Scientist: What surface of the target does this binder cover?

Colleague: An exposed strand and its flanking helices on 3-oxoacyl-ACP reductase from Rhodococcus sp. WMMA185. The 90-residue minibinder pairs its first strand with that strand, while its sheet and second helix cover either side. All structures and binding outcomes here are computed estimates, not measurements.

Scientist: The target sequence is: MLTRKLAKQLATDRITVNMIAPGPFPTEMQSFIMNDVQIRKNALERIPLSRFGTEEDAVGAAVYLSSRAGACLTGAVIPLDGGITGTR

The starting binder is: DNPSNSITLIFVKGEEPGKPQKLLIIRIFASGRLEILALKVERRGDERVIVPLTEEEKAKVERLKKKGENPDKTPEEIFNLILEIARDLL

Modelled complex:
Amino acid sequence: MLTRKLAKQLATDRITVNMIAPGPFPTEMQSFIMNDVQIRKNALERIPLSRFGTEEDAVGAAVYLSSRAGACLTGAVIPLDGGITGTR
Amino acid sequence: DNPSNSITLIFVKGEEPGKPQKLLIIRIFASGRLEILALKVERRGDERVIVPLTEEEKAKVERLKKKGENPDKTPEEIFNLILEIARDLL
Repeated sequence: MLTRKLAKQLATDRITVNMIAPGPFPTEMQSFIMNDVQIRKNALERIPLSRFGTEEDAVGAAVYLSSRAGACLTGAVIPLDGGITGTR
Repeated sequence: DNPSNSITLIFVKGEEPGKPQKLLIIRIFASGRLEILALKVERRGDERVIVPLTEEEKAKVERLKKKGENPDKTPEEIFNLILEIARDLL
């Protein structure tokens, strides 16, 4: 598995590697959101948790994993799909 | 590119006292194209705050983004490029 292989190779560099499980998110959402607040607001209302699987979600996961609680987690798959998978 | 056929990897460099912690997010599309986001964070009180990259760091990111834009990479090419990006940025 790509994630585990990368985690093994990068462990000696003190780098952890984890995968975010993808949801059905729009491509290029970052550019849309950066350019239009109204589009961003409308898009958030369509997701069960009122969030896209956005750059912001990935950033939040990365910041969480940088905490002490995430320090020993490497080679894992973390579901971050805004609840779409879990609410079906 | 098909967004439902992509994965996202999160890379975290081990903490070094007195320095912002470096983070890297790479999205890999089925085509082999990569999207790259580099971040730094500091602890401020009870929270971690994203802080700006230096101009040198931004230049590295832009150079590596260009390498990621080319589609039609083999899995081995993707693997080796991801290693290069992580080792250069983190």

The first candidate swaps binder Phe11 to Tyr and Glu15 to Asp. Good idea or bad idea for binding?

Colleague: Bad idea; predicted binding drops. On the pairing strand, Tyr11 keeps target Leu10 and Val17 but loses Ile15, perhaps because a hydroxyl suits that greasy patch poorly. Loop residue 15 keeps its backbone hydrogen bond to target Arg14. Either swap could be responsible, and the start remains the current lead.

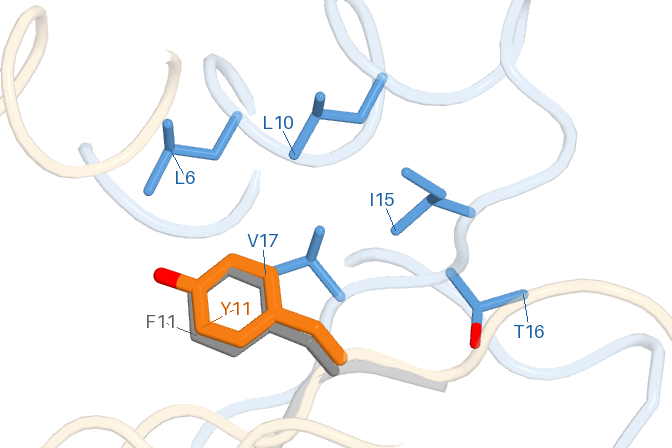
Phe11 to Tyr near target Leu10, Ile15 and Val17, with the old side chain gray, the new one orange and target residues blue. Dashes in these pictures mark polar contacts in a single prediction; the text goes by what most predictions agree on, which may be fewer bonds.

Scientist: How do Gln21 to Glu and Arg87 to His alter the way the binder recognises the target?

Colleague: Modelled recognition worsens. Glu21, on the second strand, hydrogen-bonds to target Ser66 where glutamine rested against it. On the second helix, His87 only hydrogen-bonds to target Asp13, whereas arginine formed a salt bridge there and reached Gln9 and Leu10. Losing that length and charge may contribute.

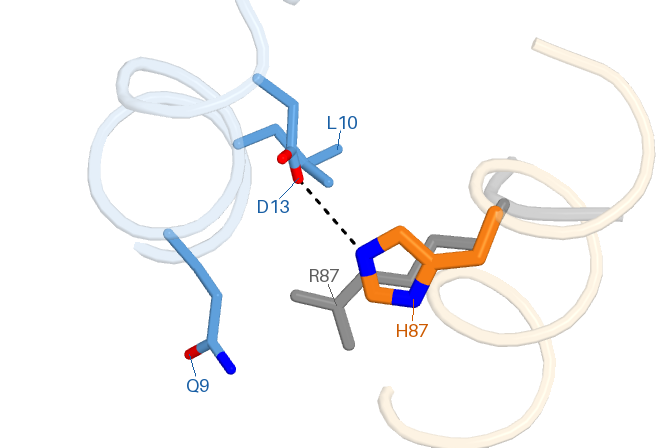
Arg87 to His beside target Gln9, Leu10 and Asp13.

Scientist: Briefly: Glu35 to Ser and binding?

Colleague: No real predicted effect. Neither side chain at this third-strand position holds a lasting contact with the target. As with any tie, the current lead stays.

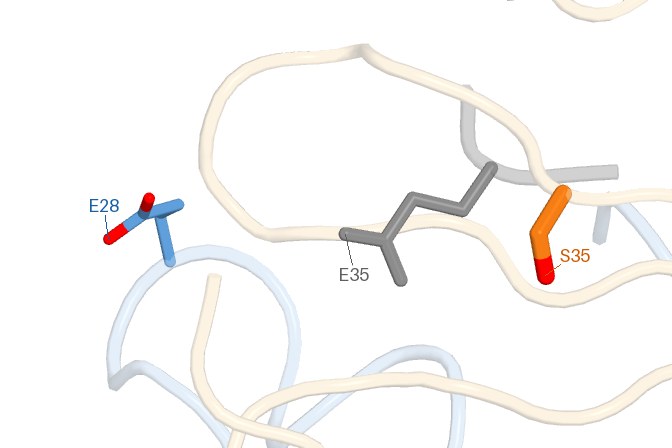
Glu35 to Ser, shown with target Glu28.

Scientist: Are Ile7 to Phe and Glu16 to Gln a good idea or a bad one?

Colleague: Neither, really; computed binding holds steady. Both sit in loops. The larger Phe7 keeps target Met19 and adds Leu2, while uncharged Gln16 gives up the salt bridge to target Arg14. The gain and loss may cancel.

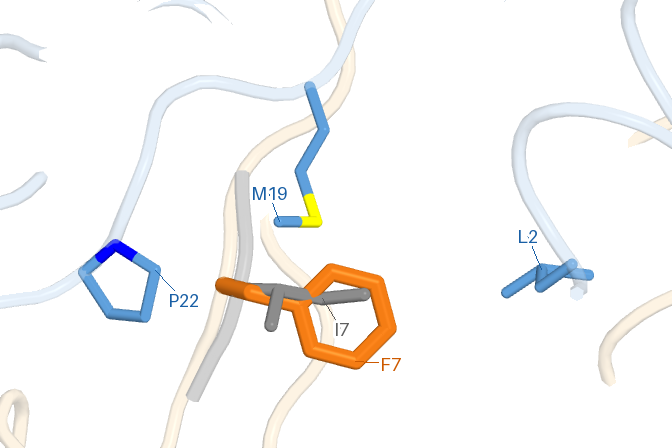
Ile7 to Phe near target Leu2, Met19 and Pro22.

Scientist: What happens to recognition with Ile7 to Pro and Phe11 to Leu?

Colleague: It is predicted to improve, and both swaps enter the current lead. Pro7 still lies against target Met19, and Leu11 keeps target Ile15 and Val17 while letting go of Leu10. Proline may stiffen the loop and leucine may fit more easily, but this candidate cannot separate them.

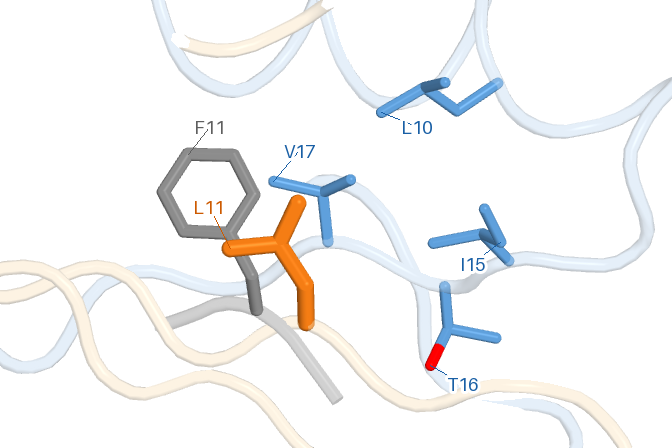
Phe11 to Leu among target Leu10, Ile15, Thr16 and Val17.

Scientist: In short, Lys13 to Tyr with Glu16 to Asp?

Colleague: They impair predicted binding. At the end of the pairing strand, Tyr13 removes a positive charge near target Arg14 and adds contact with Ile15, while Asp16 keeps the salt bridge to that arginine. These contacts don't explain the decline.

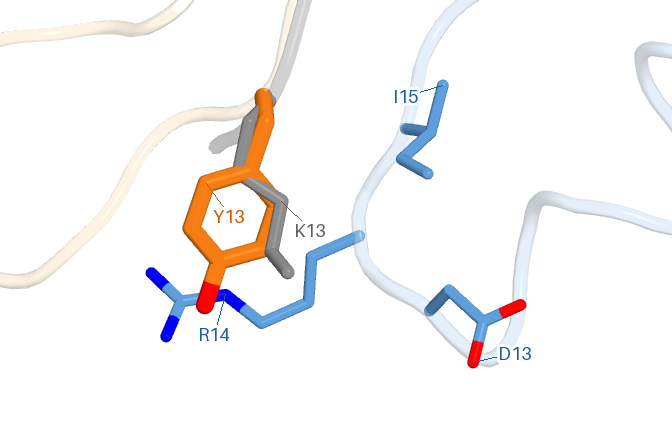
Lys13 to Tyr near target Asp13, Arg14 and Ile15, with the old binder overlaid on the new pose.

Scientist: Ile10 to Met and Arg27 to Asn: good or bad for binding?

Colleague: Neither; expected affinity stays about level. Binder Ile10, midway along the pairing strand, nestles among target Ile20, Ala61, Ala62 and Leu65. Flexible, nonpolar methionine keeps those and also reaches Ala58. On the second strand, Asn27 loses only a glancing touch with target Glu55.

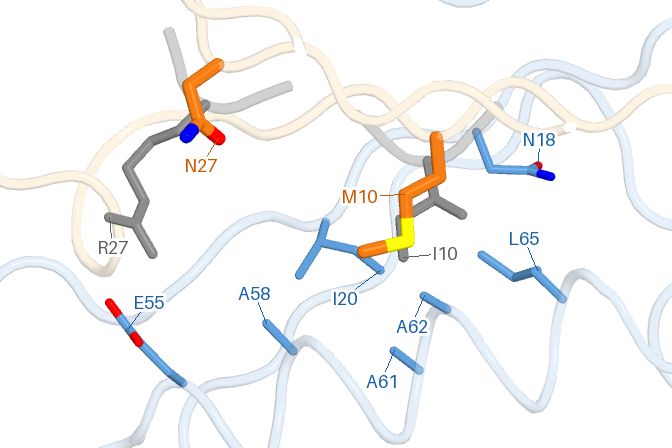
Ile10 to Met and Arg27 to Asn, with target Ile20, Glu55, Ala58, Ala62 and Leu65.

Scientist: How does recognition respond to Ser4 to Asp and Arg48 to Tyr?

Colleague: It worsens in the prediction. Loop residue 4 goes from brushing target Pro22 to a salt bridge with Arg51. On the fourth strand, Tyr48 still covers target Val63 and Ser67 but lacks arginine's hydrogen bonding to Ser66. That loss may outweigh the new bridge.

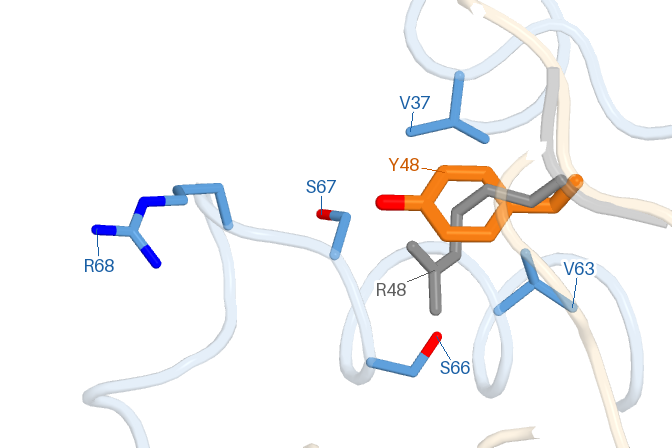
Arg48 to Tyr near target Val63, Ser66 and Ser67, with the old binder overlaid on the new pose.

Scientist: Briefly: Ile10 to Phe plus Gln21 to His?

Colleague: They impair computed binding. Phe10 keeps the backbone bond to target Asn18 but loses Ala61, so the ring may fit awkwardly. His21 still bonds to target Ser66's backbone without lying against that residue. Binder Glu16 also loses its salt bridge to target Arg14.

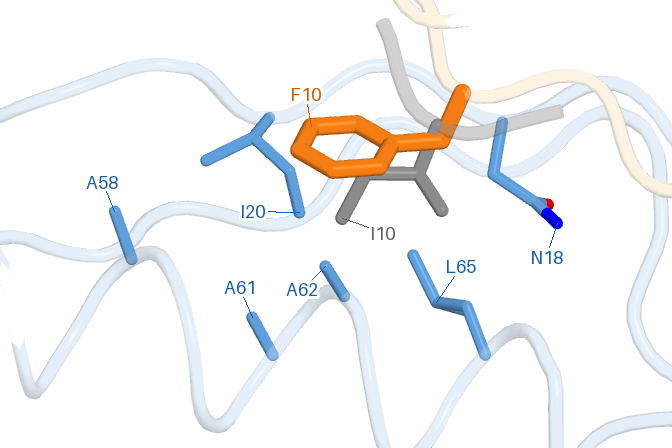
Ile10 to Phe among target Ile20, Ala61, Ala62 and Leu65.

Scientist: Is Leu23 to Val a good idea or a bad one?

Colleague: Good idea; predicted affinity rises, and Val23 joins the current lead. Leucine on the second strand presses against target Ala62 and Ser66, which valine merely grazes. Less contact doesn't explain a gain, though valine's preference for strands might steady the sheet.

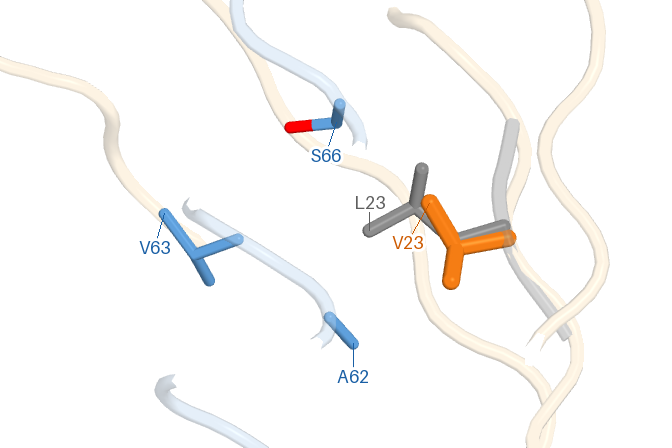
Leu23 to Val beside target Ala62, Val63 and Ser66.

Scientist: How do Ile10 to Lys and Arg27 to Asn alter recognition?

Colleague: Modelled recognition becomes far worse. Lys10 loses target Ala61 and Ala62, and binder Ile25 comes away from target Val59 and Ala62. Asn27 again drops its faint touch with target Glu55. Since that swap is tolerated alongside Met10, the likelier cause is lysine's charge in a nonpolar hollow.

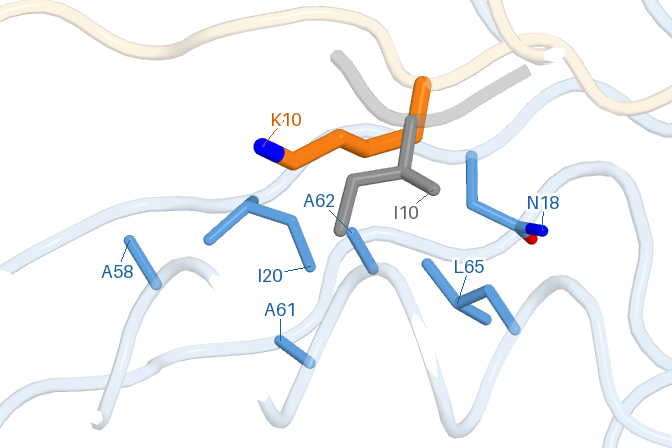
Ile10 to Lys among target Ile20, Ala61, Ala62 and Leu65.

Scientist: And the short verdict on Ile10 to Leu with Phe79 to Leu?

Colleague: Expected binding weakens. Leu10 keeps isoleucine's partners, while Leu79, on the second helix, holds target Leu2 and Leu6 but loses Lys5. The smaller side chain may cover that helix less well, though the changed branching at binder position 10 could also matter.

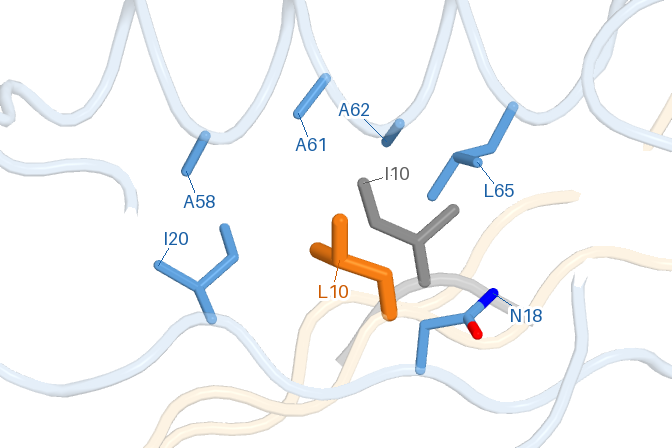
Ile10 to Leu with target Asn18, Ile20, Ala62 and Leu65.

Scientist: Leu11 to Asp: good idea or bad?

Colleague: Bad idea; predicted binding falls. Aspartate abandons target Ile15 and Val17, and further along the strand binder Thr8 loses its backbone bond to target Ile20. A short, charged group probably cannot cover that oily patch, loosening the pairing.

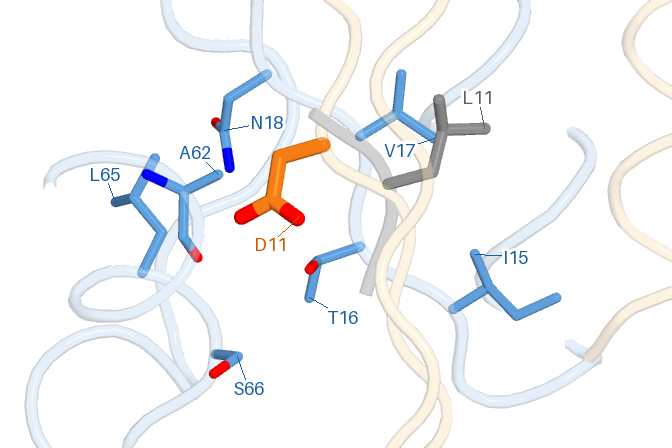
Leu11 to Asp near target Ile15, Thr16 and Val17.

Scientist: What do Leu11 to Tyr and Arg87 to Trp do to recognition?

Colleague: It is computed to worsen. Tyr11 only skims target Thr16 and Val17, where leucine sits against Ile15 and Val17. Trp87 gains target Leu10 but reduces the Asp13 salt bridge to a hydrogen bond. Either change could be costly.

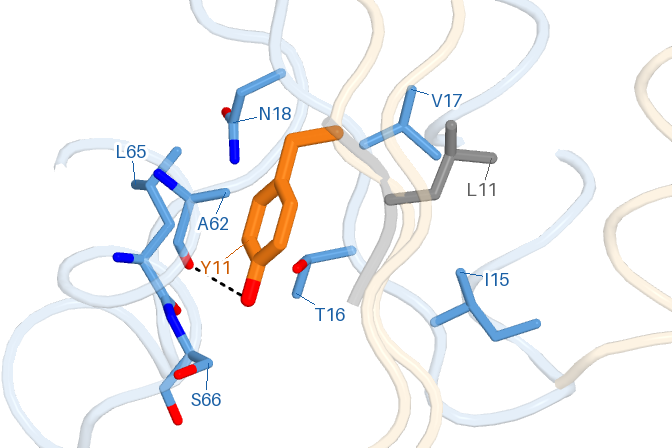
Leu11 to Tyr near target Ile15, Thr16 and Val17.

Scientist: Briefly: Leu11 to Phe and binding?

Colleague: It impairs predicted binding, although the ring regains target Leu10 and keeps Ile15 and Val17. This lone reversal shows that leucine itself is favored over phenylalanine here. Perhaps a ring crowds the site, which would also fit the tyrosine candidates.

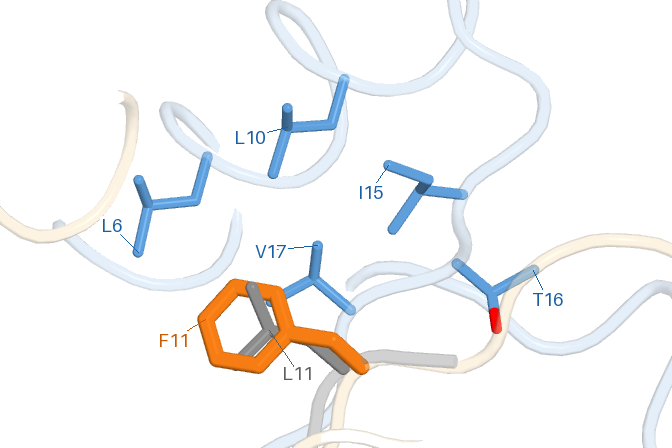
Leu11 to Phe among target Leu6, Leu10, Ile15 and Val17.

Scientist: Is Arg27 to Lys good or bad for binding?

Colleague: Neither; modelled binding holds steady. Lysine keeps the charge but loses arginine's fleeting contact with target Glu55, which appears to matter little.

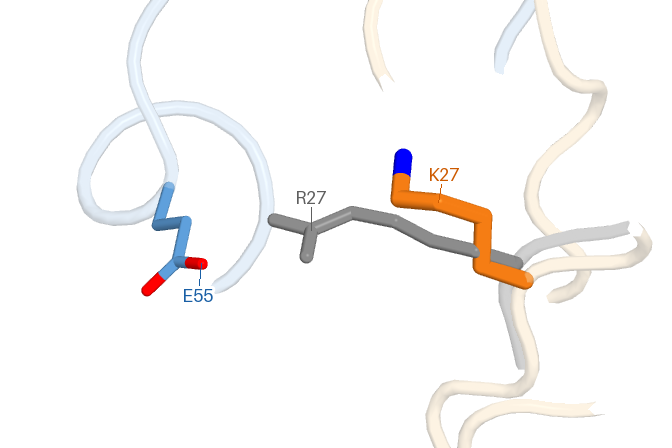
Arg27 to Lys, shown with target Glu55.

Scientist: How does recognition change with Thr8 to Arg and Gly14 to Lys?

Colleague: Predicted recognition improves, and the current lead takes both. At opposite ends of the pairing strand, they keep their backbone bonds to target Ile20 and Arg14, respectively. Arg8 adds a salt bridge to target Glu55, and Lys14 lays a side chain against target Arg14 where glycine has none. Either or both may secure the pairing.

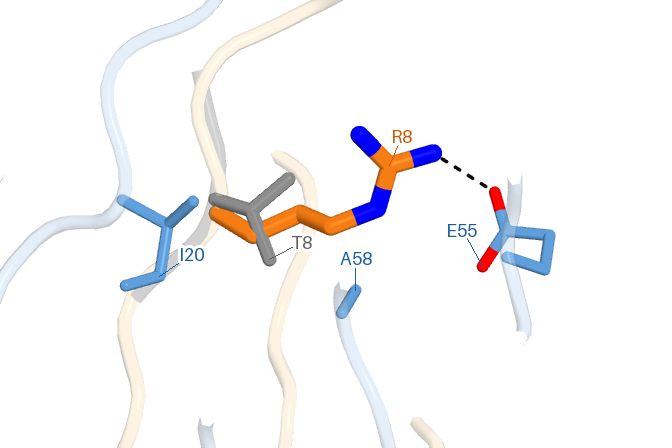
Thr8 to Arg near target Ile20, Glu55 and Ala58.

Scientist: Asp72 to Asn and Ile82 to Thr?

Colleague: Essentially no computed effect, so neither is kept. Loop residue 72 has no lasting target contact either way, and on the second helix the smaller Thr82 still meets target Leu6.

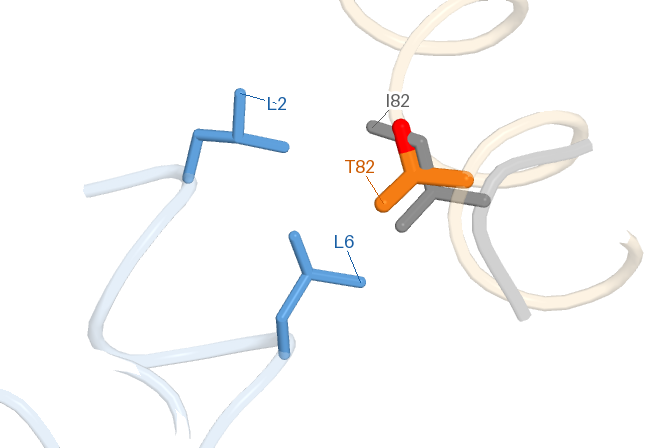
Ile82 to Thr beside target Leu2 and Leu6.

Scientist: Which design comes out best overall?

Colleague: The one carrying Ile7 to Pro, Thr8 to Arg, Phe11 to Leu, Gly14 to Lys and Leu23 to Val. It is predicted to bind far better than the start, with a confidently modelled interface.

Its sequence is: DNPSNSPRLILVKKEEPGKPQKVLIIRIFASGRLEILALKVERRGDERVIVPLTEEEKAKVERLKKKGENPDKTPEEIFNLILEIARDLL

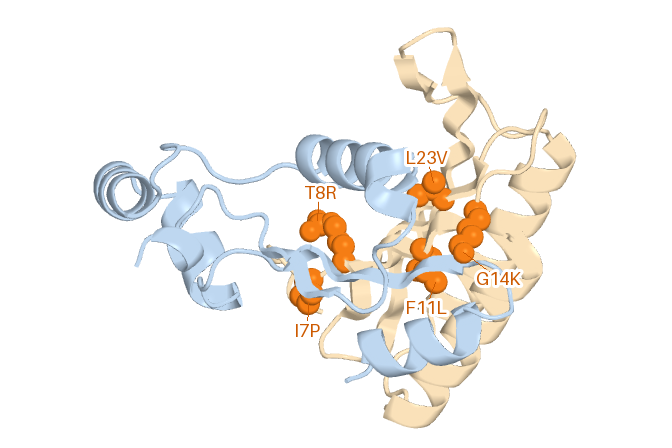
The whole final complex, with the target pale blue, the binder pale orange and side chains that differ from the start as orange spheres.

Scientist: So what does this target want from a binder?

Colleague: The predictions favor a strand whose backbone at positions 8, 10, 12 and 14 pairs with target Ile20, Asn18, Thr16 and Arg14. Its middle should be nonpolar without rings: isoleucine or perhaps methionine at 10, and leucine at 11. Its ends accept long, charged side chains, with Arg8 and Lys14 supported only as a pair. Binder Val23 beats leucine on its own, while Pro7's separate worth is unknown.

Around that strand, the favored design keeps Phe79 and Leu83 over target Leu6, Arg48 against target Val63 and Ser67, and salt bridges from Glu16 to target Arg14 and from Arg87 to target Asp13. Where those binder positions change, other swaps come too, so their individual importance is uncertain. The predictions argue against aspartate or phenylalanine at binder position 11 and, from paired swaps, against tyrosine there and phenylalanine or especially lysine at 10. Extra contact alone does not reliably improve predicted binding.